Client: The target is low molecular weight phosphotyrosine protein phosphatase 2 (primo-2) from Drosophila melanogaster.

Target sequence: MGKRSQKSSVLMVCVGNLCRSPIAEAVMRDLVARAGLQGEWHVESAGIEDWHSGHQPDERALNVLARHNIEYNGKARVLAPEDFLEFDYIFAMDLSNLAALRRMAPKGTTAKLLILGNFGLKPDERIIEDPYYDIGEASFEEIYRQCSIACRNFLKQARLKQIM

Starting nanobody: EVQLVESGGGLVQPGGSLTLSCAASGSTFSRYALAWYRQAPGKKRELVAGITSGGRTVYMDSVKGRFTISRDNAKNSVYLQMNSLRAEDTAVYYCAAHTWYEPYGRLDYWGQGTLVTVSS

Folding the sequences together gives this model.
Amino acid sequence: MGKRSQKSSVLMVCVGNLCRSPIAEAVMRDLVARAGLQGEWHVESAGIEDWHSGHQPDERALNVLARHNIEYNGKARVLAPEDFLEFDYIFAMDLSNLAALRRMAPKGTTAKLLILGNFGLKPDERIIEDPYYDIGEASFEEIYRQCSIACRNFLKQARLKQIM
Amino acid sequence: EVQLVESGGGLVQPGGSLTLSCAASGSTFSRYALAWYRQAPGKKRELVAGITSGGRTVYMDSVKGRFTISRDNAKNSVYLQMNSLRAEDTAVYYCAAHTWYEPYGRLDYWGQGTLVTVSS
């Protein structure tokens, strides 16, 4: 039995699938597991660009997740046209990600294309900024915080069937 | 392995302009994300501008509208056009390449830096 035919499915997307979307994926998967919902939710992440397909996330992302007791074993992959038909929700981290998703979406797309930070974050925090060029781990810790709030809020709203 | 060499730094009056150049050697340039960072005395190194392999740019707020990053993949070079320079822009400017190297994950390469001084 396929996960997509019976489960709610979430795809977390950023440009390279190394920094933001792996953190969002890991946080969402951890929340699902803690709620006992692993049989009801499927979570993945992907990148808009294929620069790093097959590579592990940025070490800073892995370090932040480890500090919060979350292991992550995923590898980067590029977004495929099939994802727009197979996932219920595709989350952008920022507005340029969302614009790219809208441009890439094939005719007949059924996935809801959303900004992750619109769920529970204050207006000035809703964009989960690209940390790629930052030095150190402070921005990755902030991304973890943003993802934690947003994923928790999204899961709550989704379970109450309040997401349009 | 990538070696990065910056040039174009110097002394300039407030309001003036400089173009920084960074030449890369030794590998396929077109797949790198490239950036300029700066470090003023007593301050931490900070991002000034970045450009992805696909050409998307980012800028720190204080330089938006004044600085332009560009890349020329045929010449293996990245440039920073700095206009309307201010005393606060005085710093050592570093070119950086961000690449993926399988055994070690992401690897950052840094140039040696070029000094920009904005003074009357």
């Amino acid at each position: 039995m396929g996960k997509r035919s019976q489960k709610s499915s979430v795809l977390m997307v950023c440009v390279g699938n190394l920094c933001r979307s792996p953190i969002a994926e890991a946080v969402m998967r951890d929340l699902v597991a803690r709620a006992g919902l692993q049989g009801e939710w499927h979570v993945e992440s992907a990148g808009i660009e294929d620069w790093h397909s097959g590579h592990q996330p940025d070490e800073r992302a892995l370090n932040v997740l480890a500090r919060h007791n979350i292991e992550y074993n995923g590898k980067a992959r590029v977004l495929a046209p099939e994802d727009f038909l197979e996932f219920d929700y595709i989350f952008a981290m920022d507005l340029s990600n969302l614009a790219a998703l809208r441009r890439m979406a094939p005719k007949g797309t059924t996935a809801k294309l959303l900004i992750l930070g619109n769920f529970g974050l204050k207006p000035d925090e809703r964009i989960i900024e690209d940390p790629y060029y930052d030095i150190g781990e402070a921005s990755f810790e902030e991304i973890y915080r943003q993802c934690s709030i947003a994923c928790r809020n999204f899961l709550k709203q989704a379970r109450l069937k309040q997401i349009m | 392995e990538v070696q990065l060499v910056e040039s174009g730094g110097g002394l300039v009056q407030p309001g003036g302009s400089l173009t920084l150049s960074c030449a890369a050697s030794g590998s396929t340039f077109s797949r790198y994300a490239l950036a300029w960072y700066r470090q003023a005395p007593g301050k931490k190194r900070e991002l000034v501008a970045g450009i992805t392999s696909g050409g998307r740019t980012v800028y720190m707020d204080s330089v938006k509208g004044r600085f332009t990053i560009s890349r020329d993949n045929a010449k293996n070079s990245v440039y920073l056009q700095m206009n309307s320079l201010r005393a606060e822009d005085t710093a050592v400017y570093y070119c950086a390449a961000h690449t993926w190297y399988e055994p070690y994950g992401r690897l950052d390469y840094w140039g040696q830096g070029t000094l920009v001084t904005v003074s009357s």

Consultant: All structures and binding changes here are computed predictions, not measurements.

Client: Numbering sequentially along each chain, what do the nanobody substitutions S27F, R31S and L107F do?

Consultant: Predicted binding stays equally poor. The nanobody has no reliable placement with or without these CDR1 and CDR3 changes, so the start is retained.

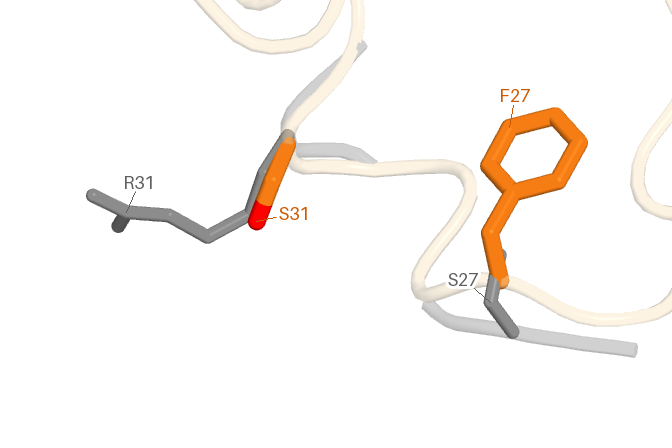
R31S and S27F, with the old binder overlaid on the new pose; close-ups show old side chains gray, new ones orange and any target residues blue. Here and below, any dashes link polar atoms that lie close in one sampled model; the text goes by what most predictions agree on, which may be fewer bonds.

Client: What about R31I with Y101S?

Consultant: They are expected to make no difference. This pair, in the same loops, also leaves the binding mode unresolved and is dropped.

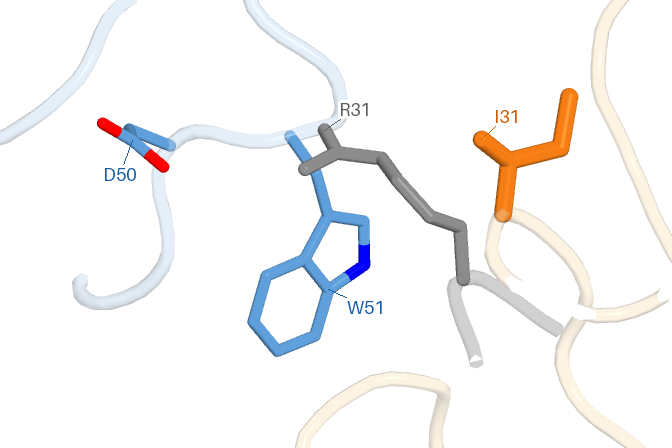
R31I, with target Asp50 and Trp51.

Client: And Y101S alone?

Consultant: Predicted binding is again unchanged. Removing this CDR3 ring yields no credible interface, so the start stands.

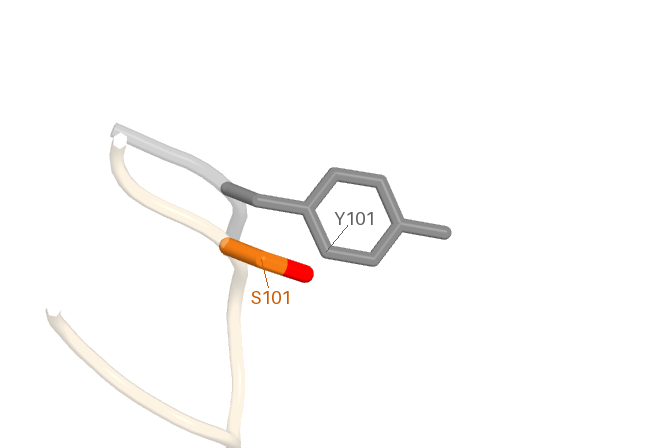
Close-up of Y101S.

Client: How do S53H and V58R fare?

Consultant: They are predicted to improve binding greatly, giving the best design so far. A defined interface appears. In CDR2, Arg58 forms a salt bridge with target Asp130, packs against it and hydrogen-bonds to its backbone, while His53 grazes target Trp51 and His52. Arginine offers reach and charge that valine lacks, so it probably matters more, though neither substitution is tested alone.

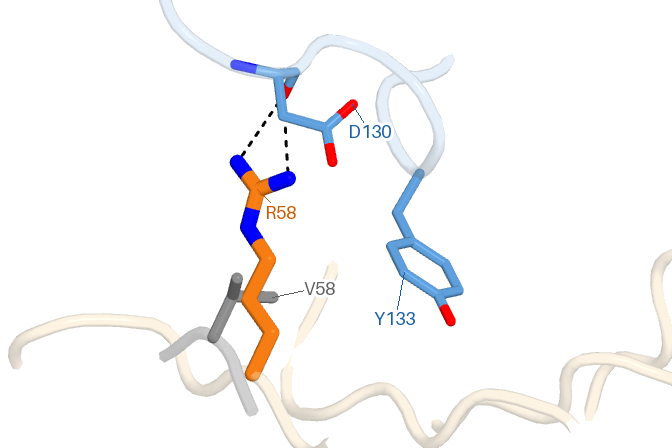
V58R, with target Asp130 and Tyr133.

Client: From there, what about R56M, R58H, W100R and Y104H?

Consultant: This design is predicted to bind far worse and is discarded. It cannot be placed reliably. Previously, binder Arg56 and Arg58 paired with target Glu49 and Asp130, Trp100 lay against a target patch including Leu18, His52 and His55, and Tyr104 made only glancing contact. Losing the salt bridges, the broad ring or both could explain it.

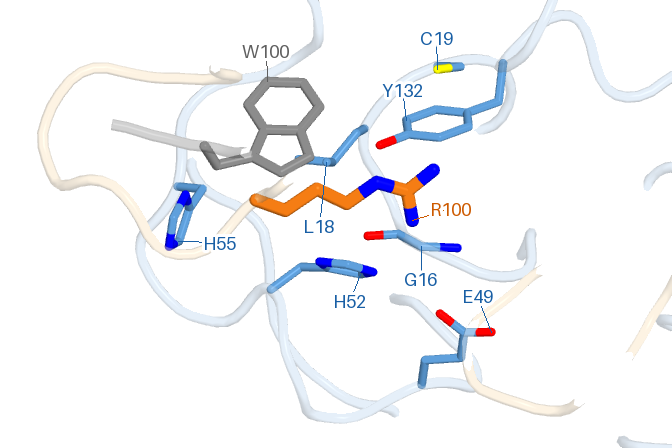
W100R, with target residues including Leu18, Glu49, His52, His55 and Tyr132.

Client: And H98M, E102H and G105N in CDR3?

Consultant: They are expected to hurt badly and are not kept. The pose becomes uncertain. Binder His98 had rested against target Tyr133, while Glu102 and Gly105 brushed target Gln56. Lost ring packing or lost glycine flexibility may be responsible.

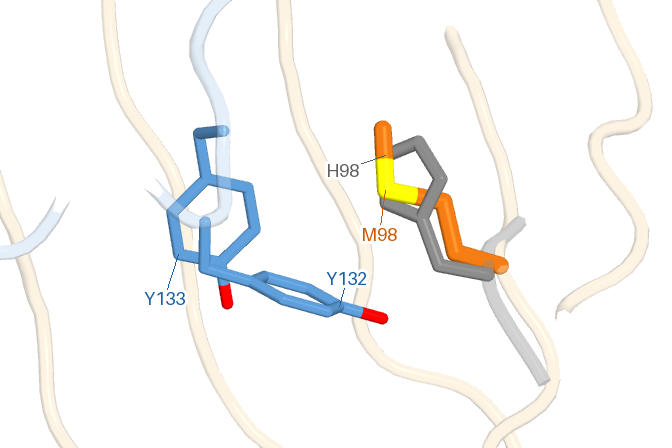
H98M, with target Tyr132 and Tyr133.

Client: What do R31L, H53Y, Y101S and Y104Q do?

Consultant: They are predicted to strengthen binding greatly, making this the best design so far. Binder Tyr53 packs against target Trp51, which histidine only grazed, perhaps because the larger ring offers more surface. Leu31 and Gln104 touch the target lightly, and Ser101 makes no lasting contact. Binder Thr52 loses its packing with Trp51, but binder Tyr32 gains a hydrogen bond to target Glu49 and packing with Trp51 and His52. The credit belongs to the group.

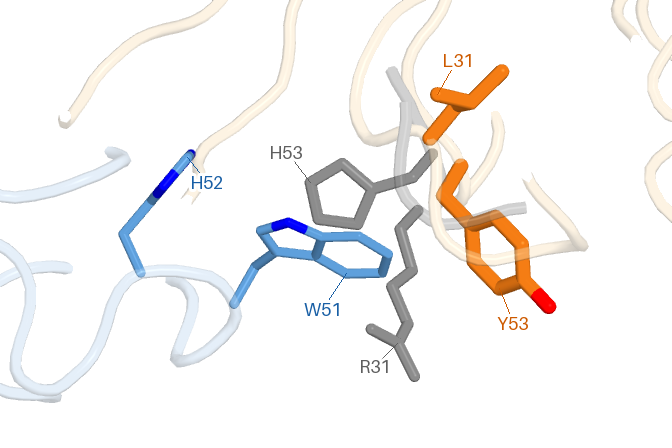
H53Y and R31L, with target Trp51 and His52.

Client: What happens with S101T on top of those?

Consultant: It is predicted to impair binding severely, so serine stays. Neither side chain contacts the target steadily, which suggests an indirect effect, perhaps branched threonine reshaping CDR3. Binder Tyr32 switches its hydrogen bond from target Glu49 to His55 and leaves target Tyr132, while binder Arg58 loses its salt bridge to Asp130.

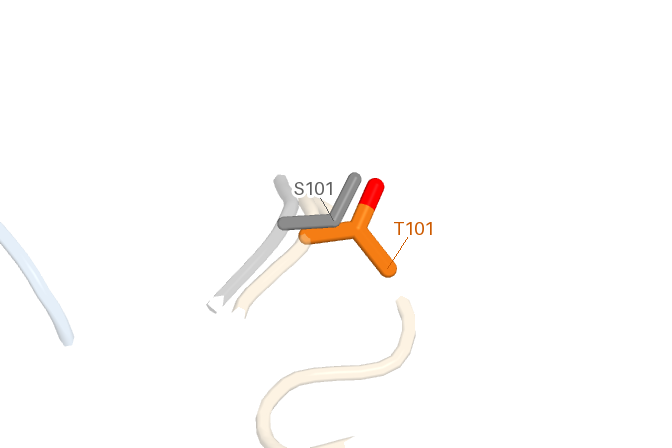
Close-up of S101T.

Client: How about L31I, L34M and L107T?

Consultant: They are expected to help, and this becomes the best design so far. None of the new residues contacts the target consistently. However, binder Trp100 gains packing against target Gln56, and binder Arg106 against target Asp58, so the loops may settle more favorably.

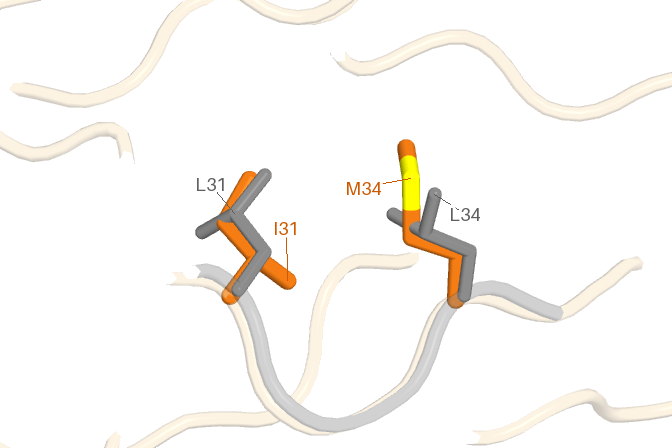
Close-up of L31I and L34M.

Client: And F29S, M34L and Q104S?

Consultant: These are predicted to weaken binding and are dropped. Binder Ser29 now skims target Trp51, but position 104 loses its light touch on target Gln56, and Arg106 no longer packs against Asp58. A less well seated CDR3 is one possible cause.

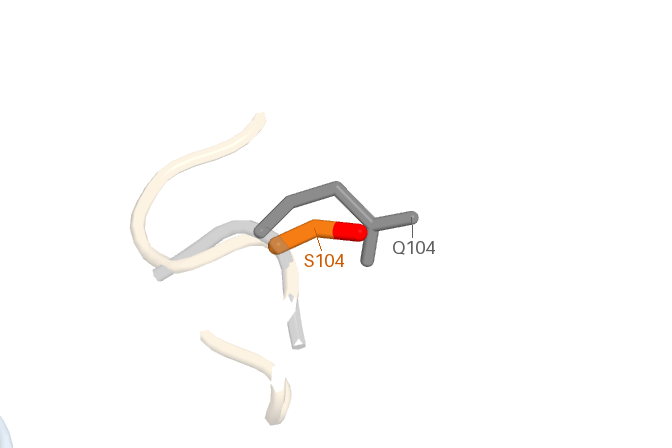
Close-up of Q104S.

Client: What about Y32F, G50M and T99S?

Consultant: The design is predicted to bind far worse and is set aside. No dependable pose remains. Phenylalanine lacks the hydroxyl that Tyr32 offers target Glu49, and methionine might crowd target Tyr133, which Gly50 just reached. Thr99 had only brushed target Trp51 and Tyr132. These effects cannot be separated.

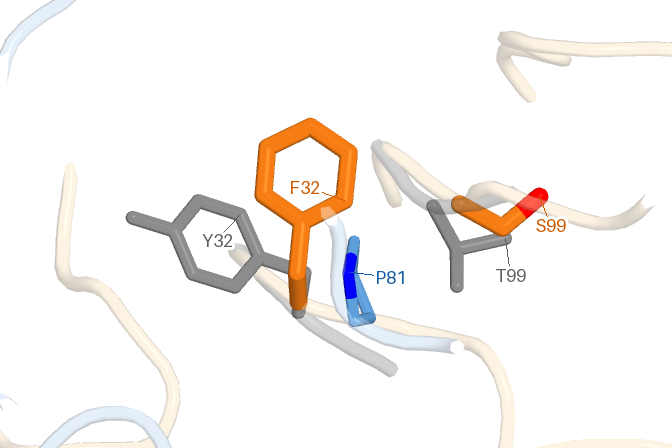
Y32F and T99S, with target Pro81 and the old binder overlaid on the new pose.

Client: How do M34L, A97T and Q104S fare?

Consultant: They are expected to hurt and are not adopted. Binder positions 34 and 97 have no stable target contact, and Ser104 still grazes Gln56. Binder Ser30 gains packing with Trp51, and Trp100 trades target Gln56 for Leu18 and His52. Arg106, though, loses packing against target Asp58 and Tyr132, which may outweigh those gains.

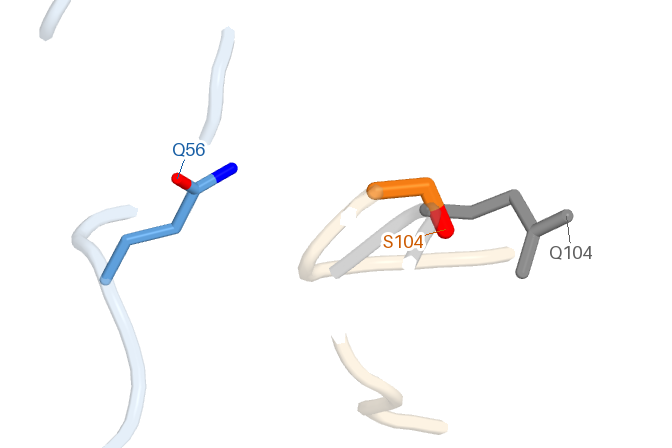
Q104S, with target Gln56.

Client: And S30L, Y32F and A33W in CDR1?

Consultant: They are predicted to weaken binding sharply and are rejected. The nanobody's placement becomes unclear. Ser30 had only skimmed target Trp51, but Tyr32 again loses its hydroxyl, and tryptophan may not fit where Ala33 sat against target Tyr133.

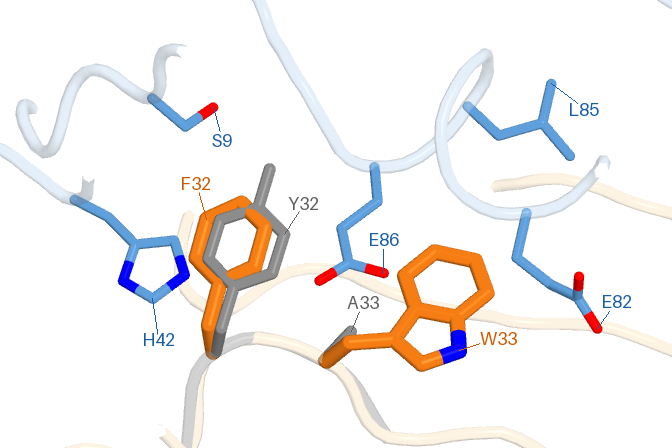
Y32F and A33W, with target Ser9, His42, Glu82, Leu85 and Glu86, and the old binder overlaid on the new pose.

Client: What about M34L with Q104Y?

Consultant: Predicted binding is about the same, so the best design so far stands. Binder Tyr104 brushes target Gln56 as glutamine did, and position 34 still lacks steady contact. This suggests M34L is tolerated and casts suspicion on Q104S in the earlier designs, although it is never isolated.

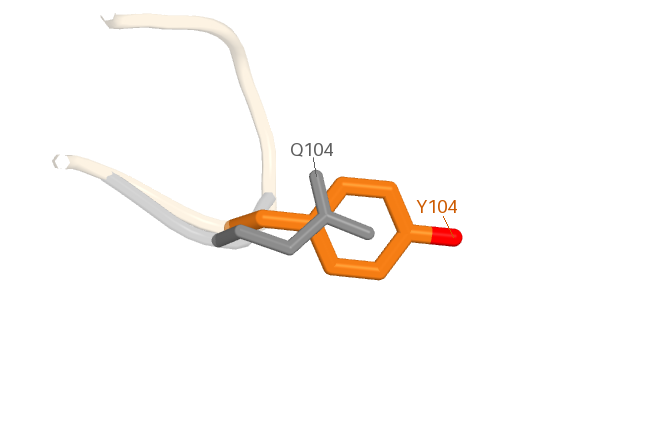
Close-up of Q104Y.

Client: Which design is best overall?

Consultant: The ninth, which is predicted to bind far better than the start, with a confidently modelled interface. Relative to the start, it carries R31I, L34M, S53Y, V58R, Y101S, Y104Q and L107T.

Final sequence: EVQLVESGGGLVQPGGSLTLSCAASGSTFSIYAMAWYRQAPGKKRELVAGITYGGRTRYMDSVKGRFTISRDNAKNSVYLQMNSLRAEDTAVYYCAAHTWSEPQGRTDYWGQGTLVTVSS

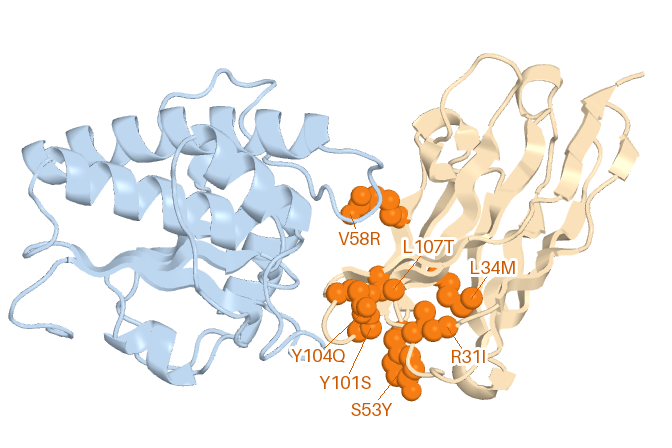
The final complex, with the target pale blue, the binder pale orange and side chains that differ from the start as orange spheres.

Client: What does this target want from a binder?

Consultant: The predictions favor arginines facing its acidic loop residues: binder Arg56 at Glu49, Arg58 at Asp130, and Arg106 at Asp58, despite target Arg60 nearby.

They also favor rings against its aromatic loop residues. Binder Tyr32 packs against target Trp51, His52 and Tyr132 while hydrogen-bonding to Glu49. Binder Trp100 covers target Trp51, His55 and Gln56, and binder His98 meets target Tyr132 and Tyr133. Around Tyr133 sit the binder's small Ala33 and Ala35, along with Tyr37 and Leu47, while framework Tyr37, Arg45 and Trp110 pack against target Ile135.

The clearest substitution to avoid is S101T, even though it lacks steady target contact. On evidence from grouped substitutions only, the predictions also disfavor bulk at binder positions 33 and 50, serine at 104, and replacing Tyr32, Arg56, Arg58, His98 or Trp100.